# Fitting a nanobody to an acidic, partly oily surface

How does a binder cover a hydrophobic patch that has charged residues all around it? Burying oily side chains is usually favorable, but a carboxylate stripped of its water needs something in return. The DUF6894 domain-containing protein from Brevundimonas posed this problem at a site where helix and strands brought phenylalanine, leucine and methionine together with several glutamates.

The target sequence: MATYDFILSGVDAEMSLEGAASTDAEAWREAILFLSEMLREKPVREGGAFSLQIIVRNEGREICRVGASAH

The starting nanobody (VHH): EVQLVESGGGLVQPGRSLTLSCAASGFTVSENSMTWYRQAPGKQRELVAFITDDFTLKADSVKGRFTISRDNAKNSIYLQMNSLRPEDTALYYCAAYVDDPDSPDGPYTYWGQGTQVTVSS

All structures and outcomes here were computed, and none was measured in an assay. Each design made one mutation in the incumbent, the best design up to that point, and was compared with it. Residues are numbered sequentially along each chain, with no antibody numbering scheme.

## CDR2 between strand and helix

The first design changed Lys58 to Leu in the binder's CDR2, where the lysine's backbone was hydrogen-bonded to that of target Glu18, on a strand. Predicted affinity rose, and this design became the incumbent. Leucine kept the backbone bond. In CDR3, binder Tyr97 shifted from target Arg40 to Glu41, and binder Asp99 gained a salt bridge to that arginine. The unchanged local contact did not explain the gain.

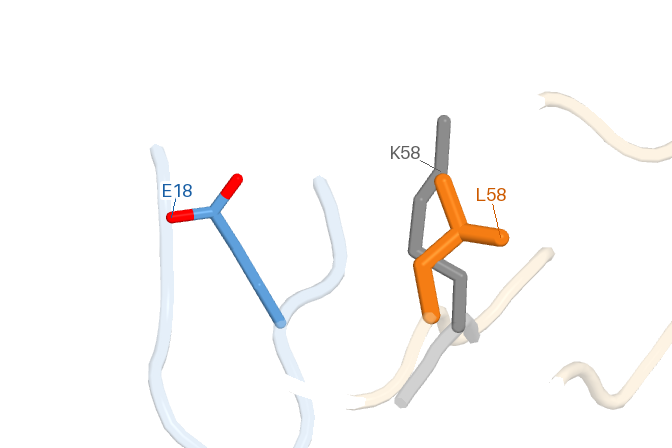
Lys58 to Leu beside target Glu18, with the old side chain in gray, the new one in orange and the target in blue. Only one of the repeated predictions is pictured each time, with dashes for its possible hydrogen bonds; a bond that most other predictions lack is treated as absent in the text.

Also in CDR2, binder Thr52 rested against Leu33 of the target helix. Changing Thr52 to Arg was predicted to be beneficial, and the mutation was carried forward. Arginine kept the packing and added a salt bridge to target Glu30. It probably suited this spot because its long hydrocarbon stem could lie along a leucine while its positive tip sat near an acidic surface.

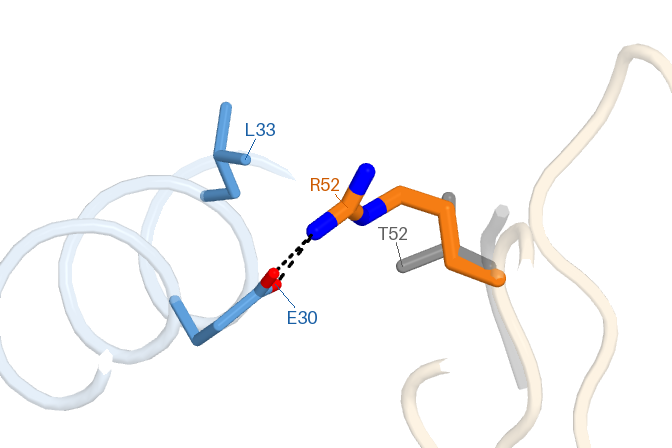
Thr52 to Arg, with target Glu30 and Leu33.

## CDR3 at the rim

Binder Asp99 only grazed target Arg40 in the new incumbent. The mutation of Asp99 to Ile was predicted to be neutral and was not kept. Isoleucine made equally marginal contact with the arginine, suggesting that a negative charge here contributed little.

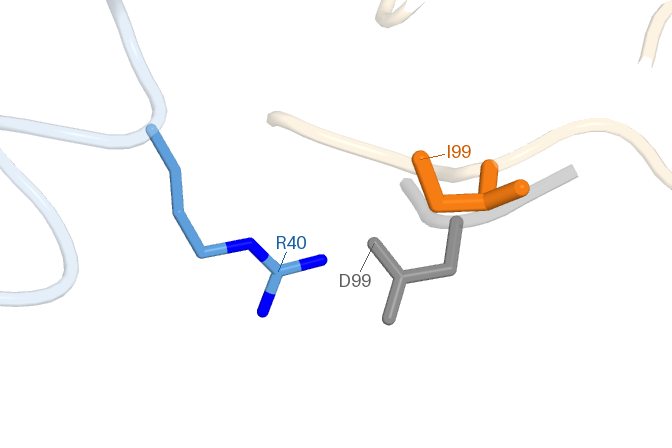
Asp99 to Ile near target Arg40, with the old binder laid onto the new pose.

## The hydrophobic patch

The next design changed Leu57 to Phe in CDR2, where the leucine nestled against target Phe6, Leu17 and Phe34. Predicted binding was far weaker, and leucine stayed. The complex could not be modelled with confidence, so there were no reliable new contacts to inspect. One plausible reading is that a rigid aromatic ring was too bulky for the space, even though it was suitably hydrophobic.

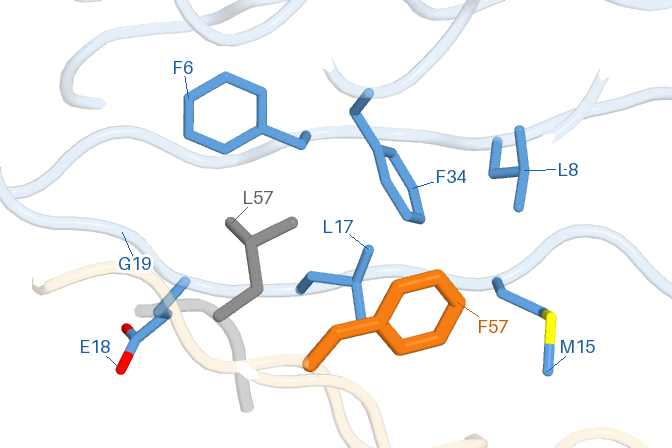
Leu57 to Phe among target residues including Phe6, Leu17 and Phe34.

## Along the target helix

In CDR1, binder Ser33 touched target Glu37 and formed a hydrogen bond with it. With the change of Ser33 to Ala, predicted affinity rose, and alanine joined Arg52 and Leu58 in the incumbent. Its methyl group still lay against the glutamate, without the hydrogen bond. A hydroxyl must give up water to bond across an interface, and this one may not have repaid that cost.

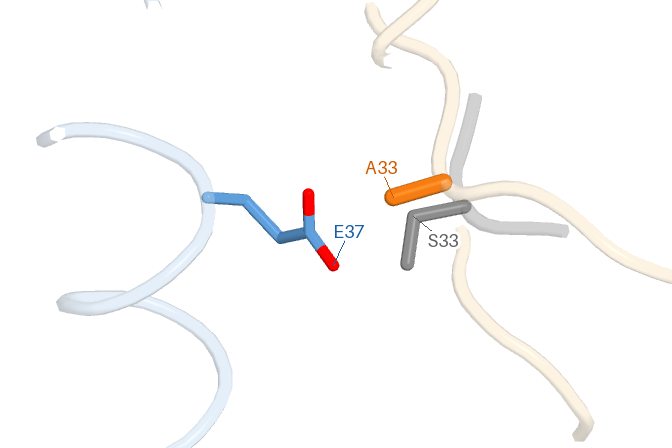
Ser33 to Ala beside target Glu37.

In this incumbent, binder Arg52 lay against target Leu33, although its salt bridge to target Glu30 no longer appeared. Changing Arg52 to Trp gave what was expected to be a much weaker binder. Tryptophan touched both Leu33 and Glu37 on the target, but binder Arg45 lost its salt bridges to target Asp12 and Glu41, and binder Leu47 parted from target Leu17. Accommodating the large ring may have displaced the framework.

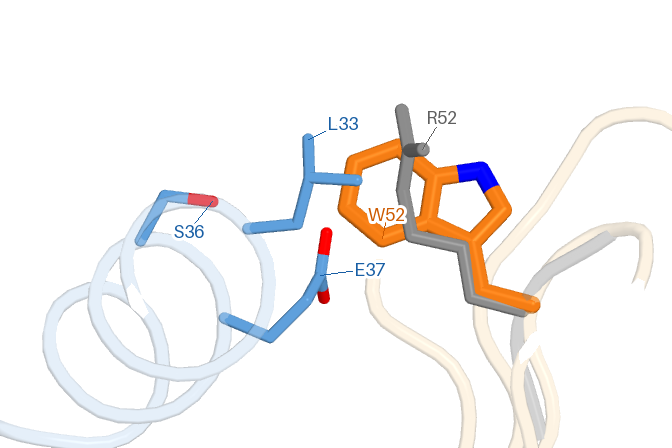
Arg52 to Trp, with target Leu33, Ser36 and Glu37.

Back in CDR3, Asp99 to Pro replaced a side chain that now formed a salt bridge with target Arg40. Predicted affinity was about the same, and the incumbent stood. Proline only brushed the arginine, so the salt bridge seemed dispensable, as ion pairs exposed to water often are.

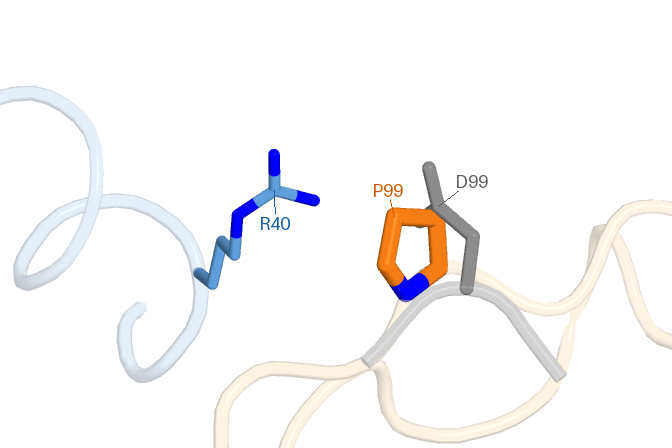
Asp99 to Pro near target Arg40.

Changing Asp99 to Glu lengthened that same partner of target Arg40 by one methylene group. The mutation was predicted to be deleterious. Glutamate found no lasting contact with the target, and binder Tyr97 lost its packing against target Glu37 and Met38. Since isoleucine and proline had been tolerated without a salt bridge, the disturbance of the nearby tyrosine was a likelier cause than the missing ion pair.

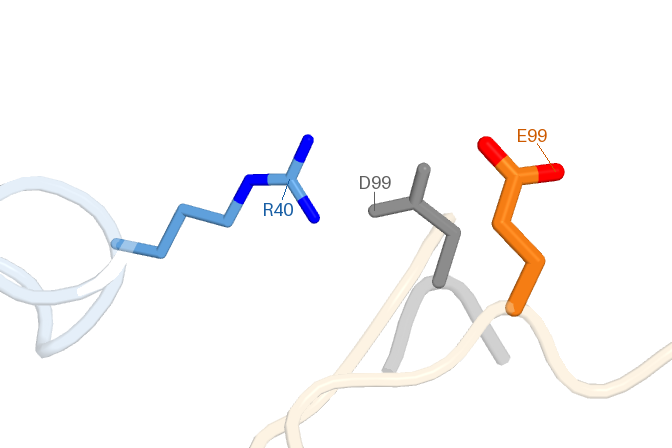
Asp99 to Glu near target Arg40.

The mutation of Arg52 to Asn put a short, neutral amide where the binder's arginine had leaned on target Leu33. Predicted affinity fell sharply. Asparagine scarcely reached the leucine, and binder Asp99 lost its bridge to target Arg40. The loss of reach and positive charge at position 52 probably mattered more than that distant change.

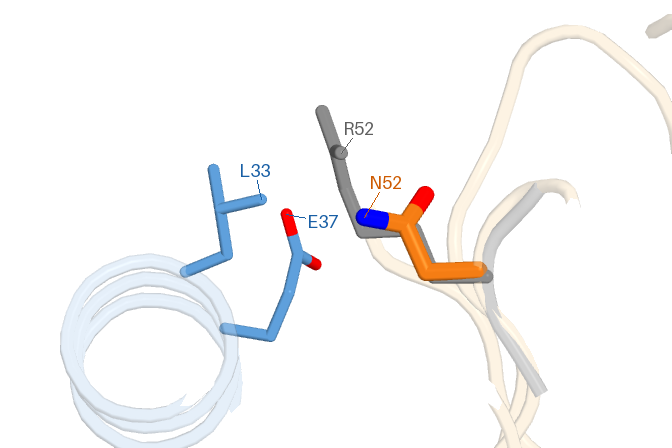
Arg52 to Asn, with target Leu33 and Glu37.

## Beside the target strand

Binder Thr56, in CDR2, made only glancing contact with target Glu18, Gly19 and Ala20. Changing Thr56 to Leu left predicted binding essentially unchanged, so threonine was retained. Leucine stayed just as peripheral, although binder Gln44 gained packing against target Ala13. Extra hydrophobic surface presumably offered little where there was almost nothing to bury it against.

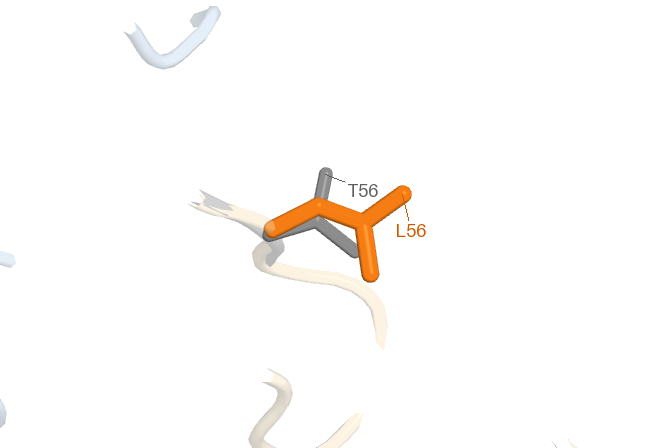
Thr56 to Leu, with no target residue close enough to be drawn.

## The helix face from Leu33 to Glu41

Another design changed Arg52 to Val, offering target Leu33 a small, branched hydrophobic neighbor in place of the arginine stem. By the model, it was far less likely to bind. Valine preserved the leucine contact, but binder Arg45 lost its salt bridges to target Asp12 and Glu41. Touching the leucine was apparently only part of what arginine supplied.

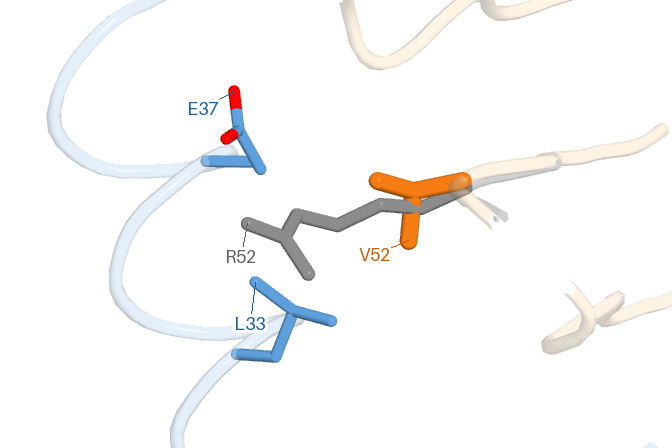
Arg52 to Val, with target Leu33 and Glu37.

With Arg52 to Ile, the residue lying on target Leu33 became a branched side chain one carbon larger than valine. Predicted binding was weaker than the incumbent's. Isoleucine left the leucine and only skimmed target Glu37, while binder Tyr37 and Arg45 lost contacts with target Glu41. The missing charge may again have contributed, but the contacts did not explain why the penalty was smaller than valine's.

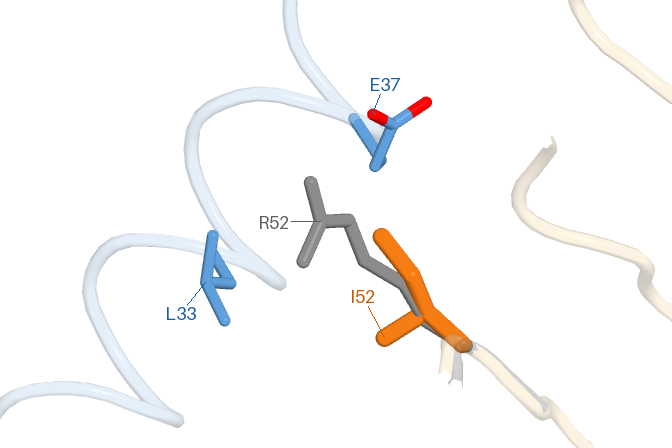
Arg52 to Ile, with target Leu33 and Glu37.

In CDR3, binder Tyr97 spread across target Glu37, Met38, Arg40 and Glu41, forming a hydrogen bond with the last of these. When a design changed Tyr97 to Ile, predicted affinity fell. Isoleucine reached only Arg40 and Glu41, and that glutamate also lost its bonds to binder Tyr37 and Arg45. Tyrosine's broad ring and hydroxyl probably both covered the helix and helped organize the surrounding polar network.

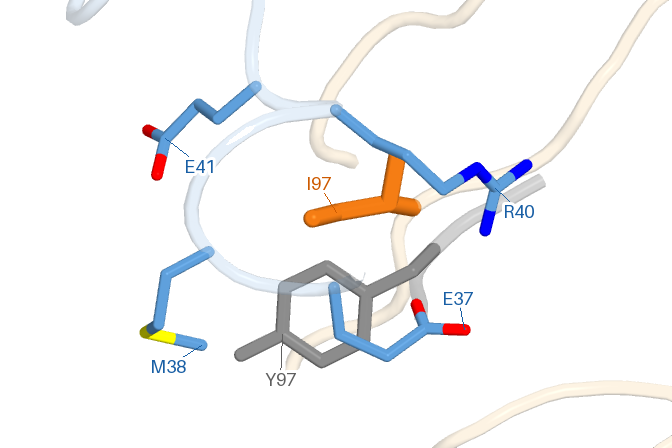
Tyr97 to Ile, with target Glu37, Met38, Arg40 and Glu41.

## Where oily and acidic surfaces meet

Binder Phe55, in CDR2, sat against target Phe6 and Glu30, one aromatic and the other acidic. Changing Phe55 to Arg was predicted to be strongly deleterious. No trustworthy arrangement of the complex emerged. Arginine could in principle have paired with the glutamate, but the result suggested that nonpolar packing against the target's phenylalanine mattered more.

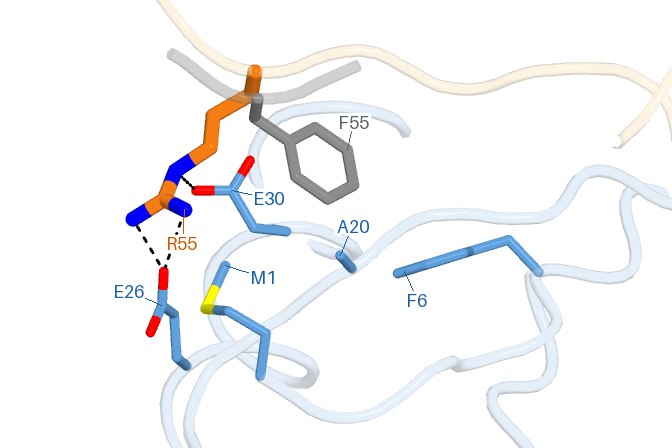
Phe55 to Arg among target residues including Phe6, Glu26 and Glu30.

In CDR1, Ala33 to Lys replaced the methyl group touching target Glu37 with a long, positive side chain. This design was expected to be a weaker binder. Lysine did form salt bridges with target Glu37 and Glu41, but binder Tyr37 lost its hold on that second glutamate, and binder Arg45 lost its bridge to target Asp12. The new ion pairs may have cost more in crowding and lost hydration than they returned.

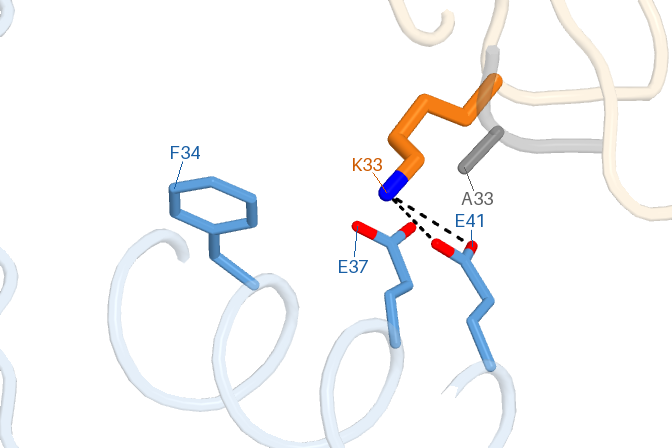
Ala33 to Lys, with target Phe34, Glu37 and Glu41.

The mutation of Arg52 to Tyr set a ring with a polar tip where the arginine had met target Leu33. Predicted affinity fell steeply. Tyrosine maintained that contact, but binder Tyr37 and Arg45 lost contacts with target Glu41, and binder Tyr97 slipped off target Glu37. Like the other uncharged replacements, it seemed unable to reproduce arginine's combination of flexibility, length and charge.

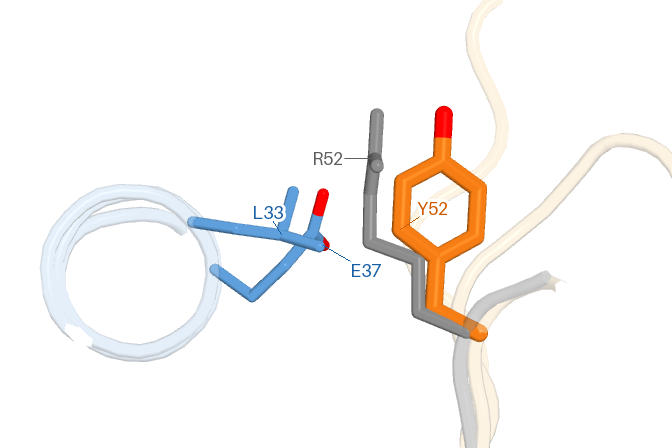
Arg52 to Tyr, with target Leu33 and Glu37.

## The patch and its neighboring strand

Changing Leu57 to Arg introduced a charge where the binder's leucine touched target Phe6, Leu17 and Phe34. The model made this design much less likely to bind and could not place it reliably on the target. Burying a large, charged group among hydrocarbons is costly. Together with the phenylalanine result, this suggested a pocket selective for both size and hydrophobicity.

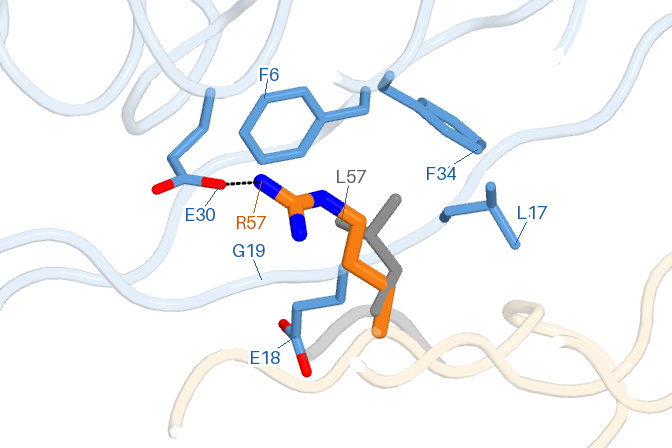
Leu57 to Arg among target residues including Phe6, Leu17 and Phe34.

Next door, Leu58 to Ser altered the binder residue whose backbone paired with target Glu18. The mutation was predicted to be neutral, and the incumbent kept its leucine. Serine made the same backbone hydrogen bond. Because such different side chains fared alike, the earlier gain here may have come more from removing lysine than from adding leucine.

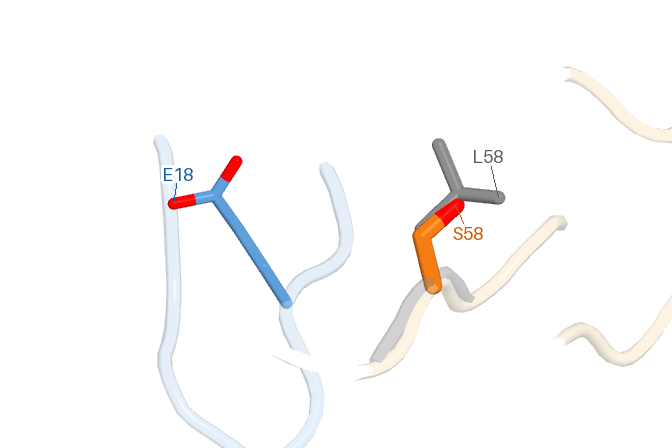
Leu58 to Ser beside target Glu18.

## The whole interface

The best design overall combined Ser33 to Ala, Thr52 to Arg and Lys58 to Leu. Its predicted binding was far stronger than that of the starting nanobody, and its interface was modelled with confidence.

Its sequence: EVQLVESGGGLVQPGRSLTLSCAASGFTVSENAMTWYRQAPGKQRELVAFIRDDFTLLADSVKGRFTISRDNAKNSIYLQMNSLRPEDTALYYCAAYVDDPDSPDGPYTYWGQGTQVTVSS

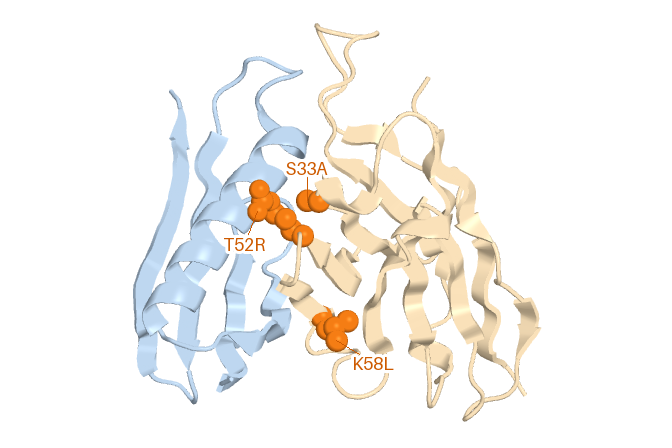
The whole final complex, with the target in pale blue, the binder in pale orange and the side chains that differ from the start as orange spheres.

The predictions favored a closely fitted hydrophobic center, with binder Leu57 against target Phe6, Leu17 and Phe34, and binder Phe55 against target Phe6. Binder Leu47 and Phe50 extended this surface, though neither was varied. Alongside it, the backbones of binder residues 58 and 60 paired with target Glu18 and Ser16. Leucine or serine served at position 58, where lysine was less favorable.

Along the helix, the model preferred a small alanine at binder position 33, a long, positive arginine at 52 and a broad, hydrogen-bonding tyrosine at 97. Binder Tyr37 and Arg45 joined that tyrosine around target Glu41, a network that frayed in several designs with weaker predicted binding. Binder positions 56 and 99 were more forgiving, apart from glutamate at 99.

The choices to avoid, by these predictions, were arginine at binder position 55 or 57, extra bulk at 57, uncharged replacements at 52 and lysine at 33. Despite its many acids, this target favored added positive charge only where the side chain also appeared to fit the packing around it.